# Stepwise mutation of a minibinder against an Oxalobacteraceae HAD family hydrolase

The target was a HAD family hydrolase from Oxalobacteraceae.

Target sequence: MLLFLDIDGVLHPHVVYDQGLLLTHRPALEAVLRALPVVDIVISSTWRTTRTLAELRALFSEDIAPRIVSVTPQWTEVQGDDSWGTYVRQSEIEAWLRANGRPWEEWVALDDQPALFRPFCKNLVRTCAETGLDEATCVTLLERLKPQN

Starting binder sequence: GREEEVERLKELYEKAILVVLDLKTGEPRVLARPITREELEELIRLVEKYPEEMLGSTEYFWEVYLKVVARQ

The predicted pose of the binder on its target:
Amino acid sequence: MLLFLDIDGVLHPHVVYDQGLLLTHRPALEAVLRALPVVDIVISSTWRTTRTLAELRALFSEDIAPRIVSVTPQWTEVQGDDSWGTYVRQSEIEAWLRANGRPWEEWVALDDQPALFRPFCKNLVRTCAETGLDEATCVTLLERLKPQN
Amino acid sequence: GREEEVERLKELYEKAILVVLDLKTGEPRVLARPITREELEELIRLVEKYPEEMLGSTEYFWEVYLKVVARQ
Repeated sequence: MLLFLDIDGVLHPHVVYDQGLLLTHRPALEAVLRALPVVDIVISSTWRTTRTLAELRALFSEDIAPRIVSVTPQWTEVQGDDSWGTYVRQSEIEAWLRANGRPWEEWVALDDQPALFRPFCKNLVRTCAETGLDEATCVTLLERLKPQN
Repeated sequence: GREEEVERLKELYEKAILVVLDLKTGEPRVLARPITREELEELIRLVEKYPEEMLGSTEYFWEVYLKVVARQ
């Protein structure tokens, strides 16, 4: 089971006017991840375009950081069109799965931007962009990440 | 049966509705692709019959799509 994790609109509101709000929902996400120790994390966020994997890991608690195993490729690496993106985040996720020999693995994306995913994508757990991760979404995420026996 | 109709719903939805991201601005747009009147009528009927398939983003894009089509 893999979690493809966005940051803006997930770990904090998509627009942050107060820098003290950055990563304000990290403790809630980490509580879910601690309950499900078999889940590994791949960063799908635009934060991956300006930060190394080591820098992305440093955003998390010491017990969670090693579970952040990779980042997704960027759209420009997956597709040749630089004017339009079609389901950009899902395309990046699926390219990562193929490149890592895991195209049949169960996965969940936690993301606030439904336009980045195909319609009827069962893998998307959507947050509210204005608030980020909330308690109801944490319950949904826990249910979706649980093993099927 | 239900499985075939849900599959048809998804097929028609994806034929009719394209969501693109403007890579310059980061803004999503809902585009209405050409479909026949019969296809649109079938899509509307299937959406009404299977509301459980119209969750979250799929419902949102459907509502935007209907506004786009109504302006044409």

Nothing was measured in the laboratory; all structures and effects on binding were computed predictions.

## Step 1: L18→P

L18→P, in the binder's first strand, was predicted to weaken binding greatly and was discarded. The leucine had only grazed target T86 and Y87, yet the variant could not be placed reliably on the target. Proline lacks an amide hydrogen and restricts the backbone, so distortion of the strand was a likelier cause than the loss of those light contacts.

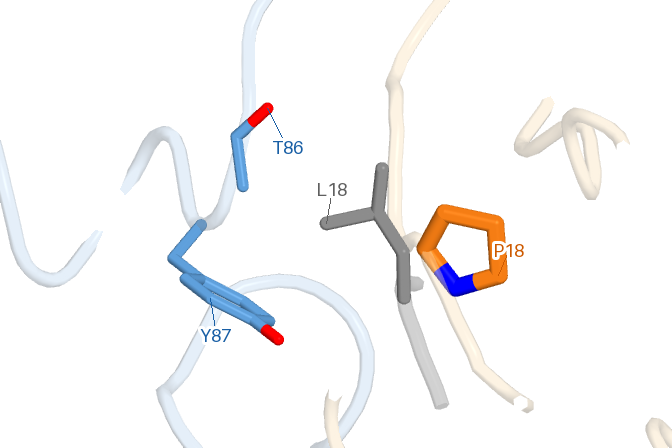
Binder L18→P beside target T86 and Y87, with the old side chain in gray, the new one in orange and target residues in blue. These views use one predicted model apiece and draw its polar contacts as dashes; the text counts only contacts that most of the models share.

## Step 2: L18→A/G56→L

The pair L18→A/G56→L was predicted to destabilize the complex, so the starting sequence remained the working design. Binder L18 had lightly touched target T86 and Y87, as binder loop residue G56 had touched target R126. No dependable arrangement emerged for the variant. Alanine may have supported the strand poorly, or leucine may have crowded the loop.

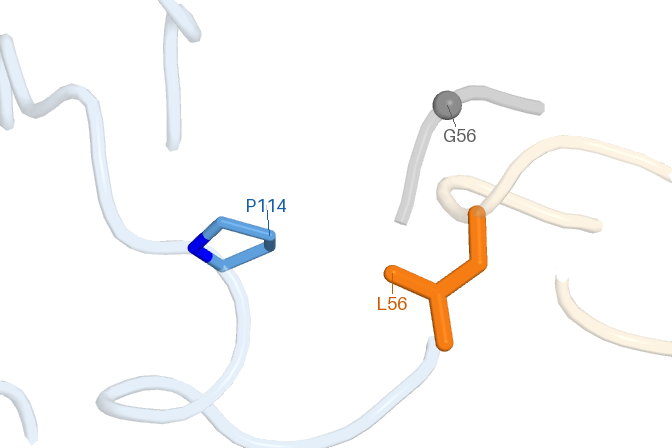
Binder G56→L near target P114, with the variant overlaid on the earlier design's pose.

## Step 3: Y13→V/L21→P

Weaker binding was predicted for Y13→V/L21→P, which was not kept. Y13, in the binder's first helix, had rested against target P119 and F120. Binder strand residue L21 had contacted target V88 and L116 and made a main-chain hydrogen bond with target G85. The variant's placement was uncertain. Proline could have disturbed that backbone pairing, but the loss of the aromatic ring was also a plausible cause.

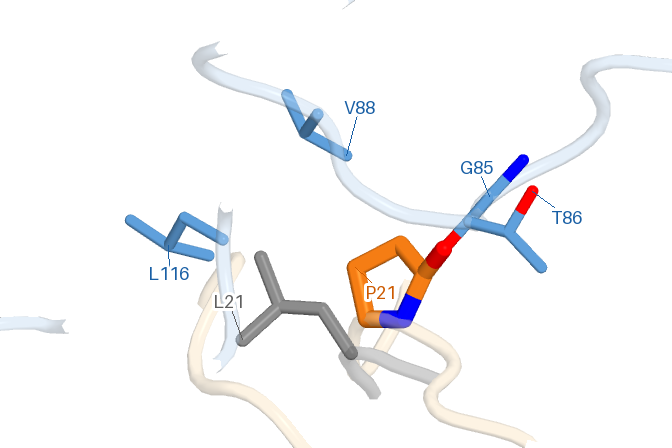
Binder L21→P with target G85, T86, V88 and L116.

## Step 4: E14→R/E53→Y

E14→R/E53→Y was predicted to destabilize the complex severely and was rejected. In the binder's first helix, E14 had formed a salt bridge with target R118, while binder loop residue E53 had brushed target F120. The variant had no well-defined binding mode. Arginine may have turned attraction to target R118 into repulsion, although its effect could not be separated from the tyrosine's.

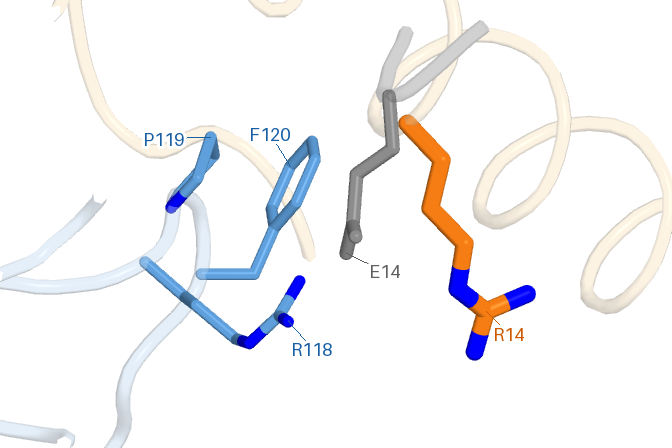
Binder E14→R near target R118, P119 and F120, with the variant superimposed on the earlier pose.

## Step 5: L21→Y/T58→E

Predicted binding was essentially unchanged by L21→Y/T58→E, and the working design stayed as it was. Binder Y21 preserved the backbone bond to target G85 and the packing against V88 and L116. In the binder's third helix, T58 had packed against target F120 and hydrogen-bonded to its backbone, whereas E58 made no lasting contact.

Elsewhere, binder L55 gained packing against target F120 and binder E59 a salt bridge to target R126. Binder L23, S57 and F61 lost contact with target G85, P114 and A115, respectively. These gains and losses may have offset each other.

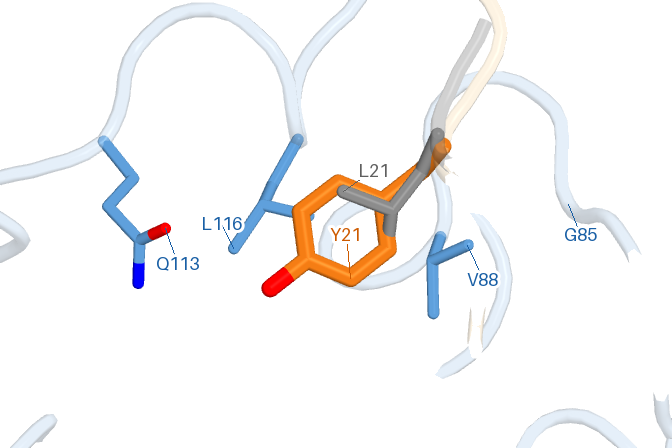
Binder L21→Y among target G85, V88, Q113 and L116.

## Step 6: L55→E/F61→Q

L55→E/F61→Q was predicted to strengthen binding and became the working design. Binder loop position 55 had no persistent target contact with either side chain. In the binder's third helix, F61 had lain against target P114 and A115, while Q61 only skimmed these and target F117 and P119. The contacts did not explain the gain, and neither mutation could be credited alone.

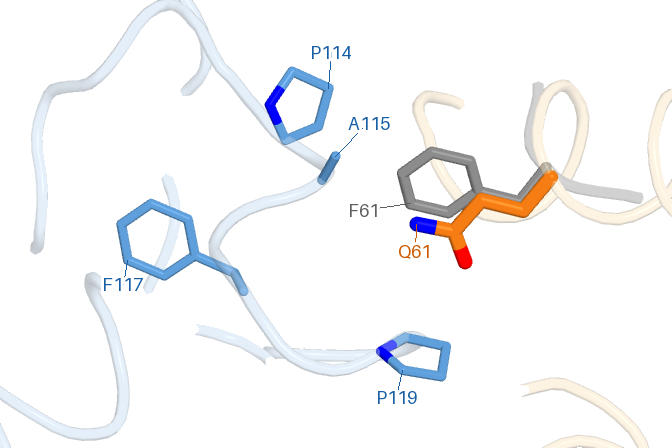
Binder F61→Q beside target P114, A115, F117 and P119.

## Step 7: L9→R/L21→M

A large loss of predicted stability followed L9→R/L21→M, and the pair was dropped. L9, in the binder's first helix, had contacted target F120, and binder L21 had engaged target G85, V88 and L116. No reliable complex was obtained. A charge beside the phenyl ring may have been unfavorable, or flexible methionine may have fitted less well than leucine.

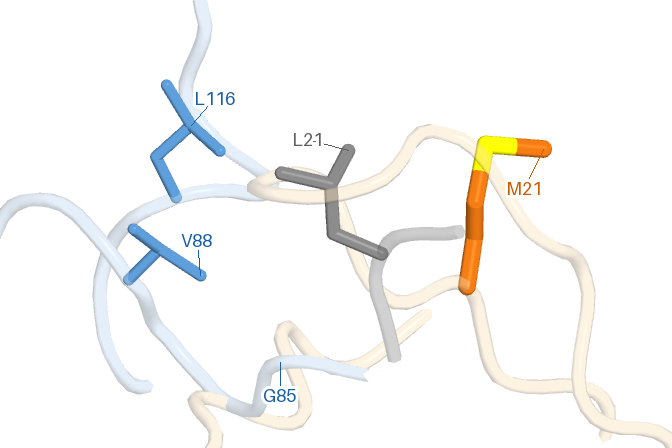
Binder L21→M with target G85, V88 and L116, the variant overlaid on the earlier pose.

## Step 8: L9→Y

On its own, L9→Y was predicted to stabilize the complex, and it was carried forward. Both side chains packed against target F120, so the partner did not change. The broader aromatic surface of tyrosine probably complemented the phenyl ring better.

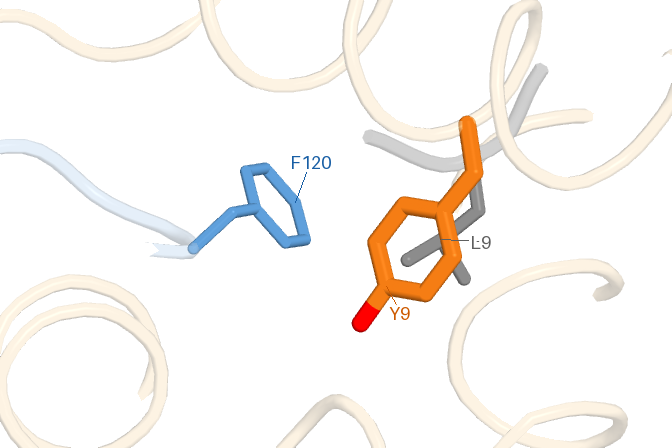
Binder L9→Y next to target F120.

## Step 9: E14→D/G56→A

E14→D/G56→A was predicted to weaken binding sharply and was set aside. In the working design, binder E14 now lay against target P119, and binder G56 had slight contact with target P114 and R126. The variant could not be positioned with confidence. Aspartate may have been too short despite keeping the charge, or the loop may have needed glycine's flexibility. The latter would fit step 2, but neither step isolated it.

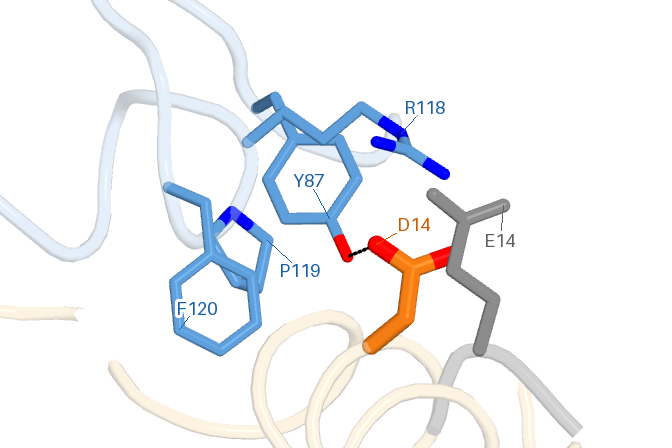
Binder E14→D with target Y87, R118, P119 and F120.

## Step 10: T58→L

With T58→L, the complex was predicted to be less stable, so threonine was retained. Binder L58 packed against target P119 and F120 but lacked threonine's hydrogen bond to the F120 backbone. Added nonpolar contact apparently did not compensate for losing a compact, hydrogen-bonding side chain.

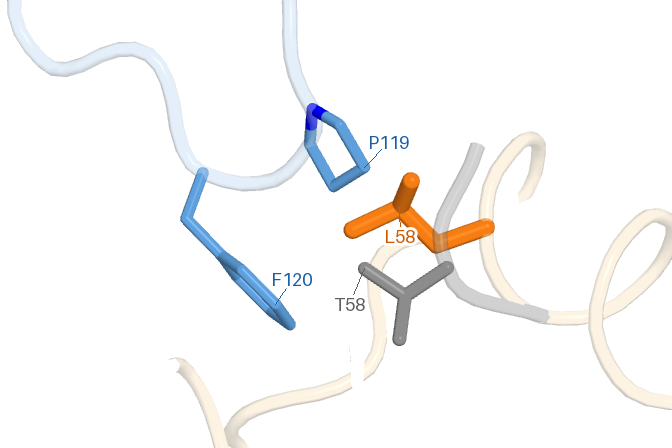
Binder T58→L beside target P119 and F120, with the old binder overlaid on the new pose.

## Step 11: V19→A/R29→D

Much weaker binding was predicted for V19→A/R29→D, which was not adopted. V19, in the binder's first strand, had contacted target Y87 and A115, and R29, in its second strand, had leaned on target W84. The variant's position was unresolved. Both mutations shortened side chains next to aromatic target residues, so either could have removed useful packing.

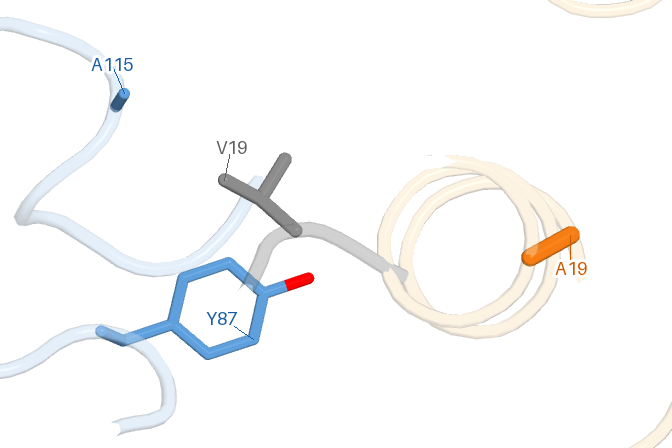
Binder V19→A near target Y87 and A115, with the variant superimposed on the earlier pose.

## Step 12: T58→E

T58→E, this time alone, was predicted to destabilize the complex strongly and was rejected. Binder E58 contacted target P119 and F120 and still hydrogen-bonded to the F120 backbone. However, binder E53 and E55 lost the salt bridges to target K122 that they had by now formed, and binder Q61 lost its packing against target P119.

The hydrogen bond alone thus seemed insufficient, and the longer, charged side chain may have displaced its neighbors. The neutral result in step 5 had come in a different background and alongside another mutation.

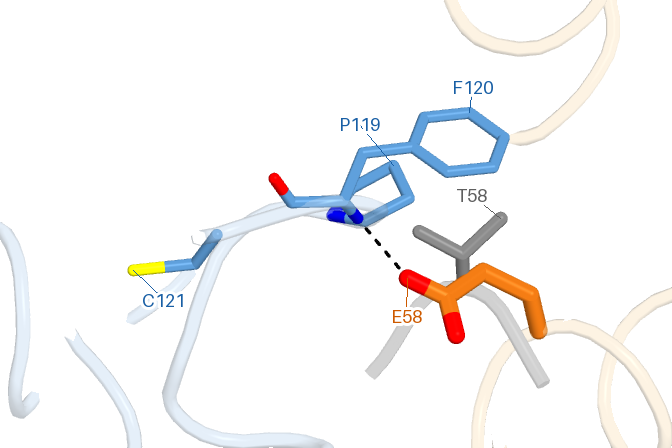
Binder T58→E with target P119, F120 and C121.

## Step 13: T58→A

T58→A was predicted to weaken binding, and the working design was unchanged. Alanine touched target P119 and F120 but could not form the side-chain hydrogen bond. Binder L18 also lost its packing against target Y87, and binder E53 its salt bridge to target K122. Small size alone did not appear to satisfy this position.

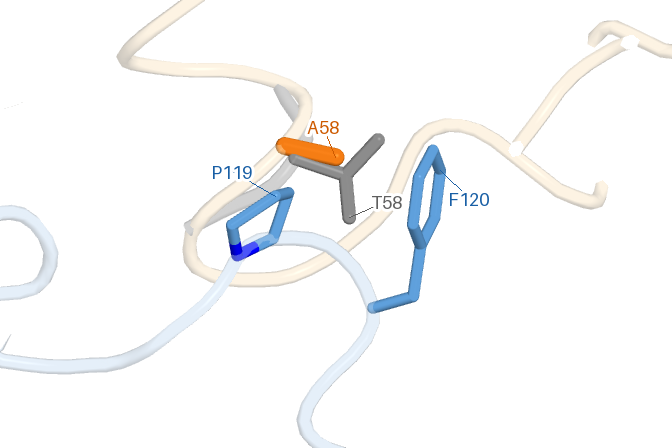
Binder T58→A beside target P119 and F120.

## Step 14: Y13→L

Predicted binding weakened markedly with Y13→L, which was discarded. Leucine still contacted target P119 and F120, while binder L21 gained packing against target G85 and binder L18 lost it against target Y87. These modest shifts did not account for so large an effect. A flat ring may have covered the proline and phenylalanine in a way that a branched side chain could not.

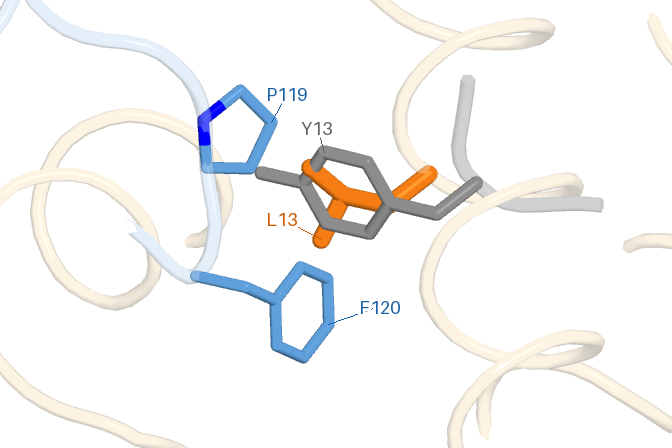
Binder Y13→L against target P119 and F120.

## Step 15: T58→V

The mutation T58→V was predicted to destabilize the complex and was not kept. Valine packed against target P119 and F120 without the hydrogen bond. Binder L18 gained contact with target T86, but binder E53 and E55 lost their salt bridges to target K122, and binder S57 its packing against target F117. Valine closely matches threonine in shape, which pointed to a role for the hydroxyl. Together, the variants at this position suggested a need for a hydrogen bond from a short, neutral side chain.

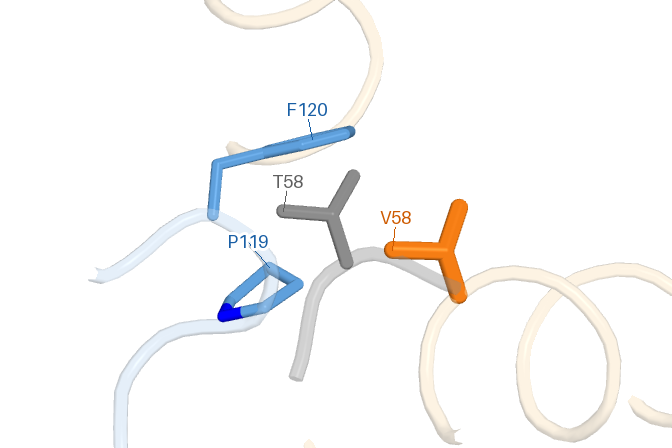
Binder T58→V next to target P119 and F120.

## Step 16: K10→E

K10→E, in the binder's first helix, was predicted to strengthen binding and entered the working design. Lysine and glutamate both lay against target F120, so the contacts offered no direct explanation. Negative charge may have better suited a target loop bearing R118 and K122, although binder E10 formed no salt bridge with either.

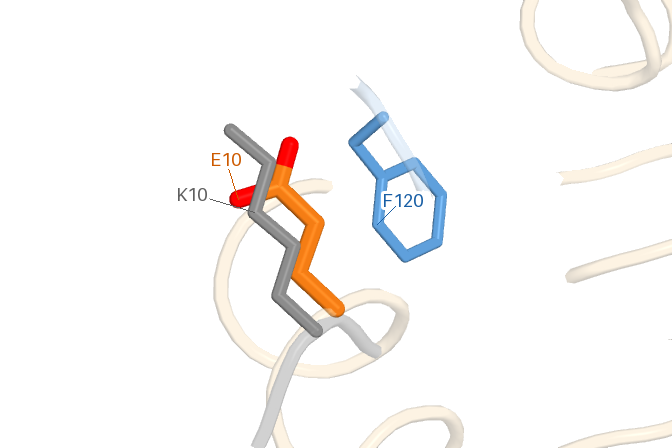
Binder K10→E beside target F120.

## Step 17: Y13→F/E41→R

A more stable complex was predicted for Y13→F/E41→R, and both mutations were kept. Binder F13 maintained the packing against target P119 and F120, while position 41, in the binder's second helix, had no consistent target contact before or after. The tyrosine hydroxyl appeared dispensable, in keeping with the ring's suggested role in step 14, but the gain could not be assigned to either mutation.

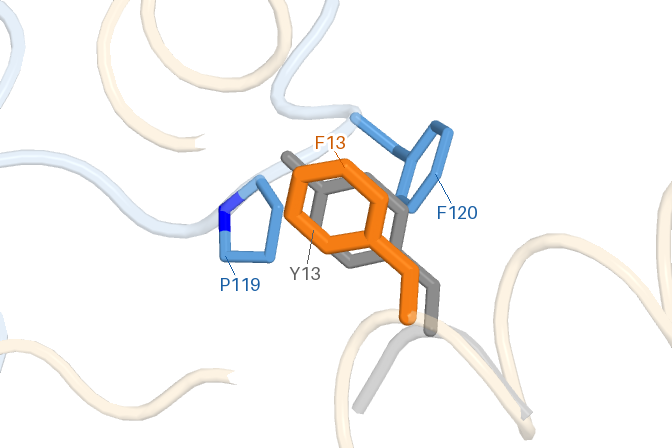
Binder Y13→F with target P119 and F120.

## Step 18: E59→D

E59→D was predicted to weaken binding greatly and was rejected. E59, in the binder's third helix, had formed a salt bridge with target R126, and the variant yielded no trustworthy placement. Because the charge was conserved, aspartate's shorter reach or lower helix propensity was the likely cause.

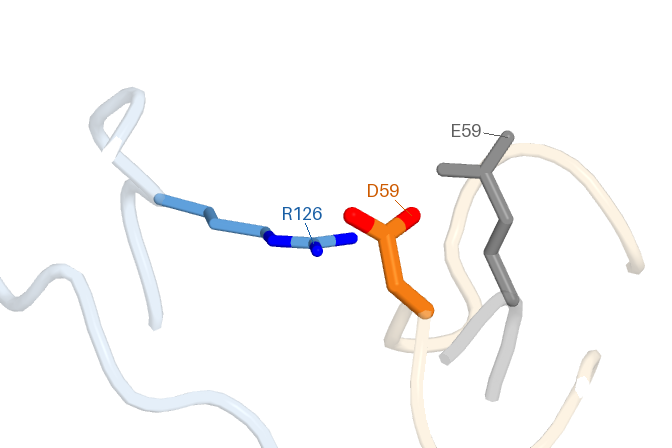
Binder E59→D near target R126, with the variant overlaid on the earlier pose.

## Final design

The best design was that of step 17, which carried L9→Y/K10→E/Y13→F/E41→R/L55→E/F61→Q. It was predicted to bind far more strongly than the starting design, and its interface was modelled with confidence.

Final binder sequence: GREEEVERYEELFEKAILVVLDLKTGEPRVLARPITREELRELIRLVEKYPEEMEGSTEYQWEVYLKVVARQ

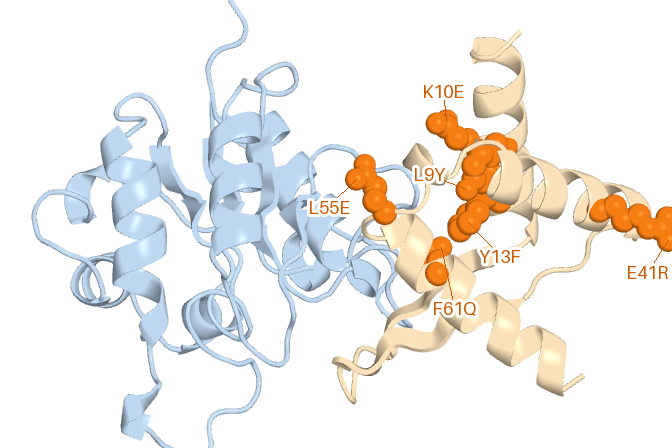
The whole final complex, with the target in pale blue, the binder in pale orange and side chains that differ from the start as orange spheres.

## What the predictions favored

Around target P119 and F120, the predictions favored aromatic side chains at binder positions 9 and 13, glutamate over lysine at 10, and threonine at 58, where a short side chain could both pack and hydrogen-bond to the target backbone. Nearby, binder S57 hydrogen-bonded to the backbone of target P114 and F117, and binder Y60 covered target P114 and A115. Binder E53 and E59 supplied negative charge for target K122 and R126, respectively.

The target surface around W84 and Y87 was met by nonpolar binder residues. Binder V19 lay against target Y87 and A115, binder V20 against target W84, and binder L23 against target W75 and the D82 to G85 loop. Binder L21 paired its backbone with target G85 while contacting target V88 and L116.

The changes most clearly disfavored in the binder were proline at strand position 18, leucine in place of the ring at 13, aspartate at 59, and leucine, glutamate, alanine or valine at 58. Replacements of binder E14, V19, R29, E53 and G56, arginine at 9, and proline or methionine at 21 were also linked to weaker predicted binding, but only within paired mutations, so the case for avoiding each was less certain.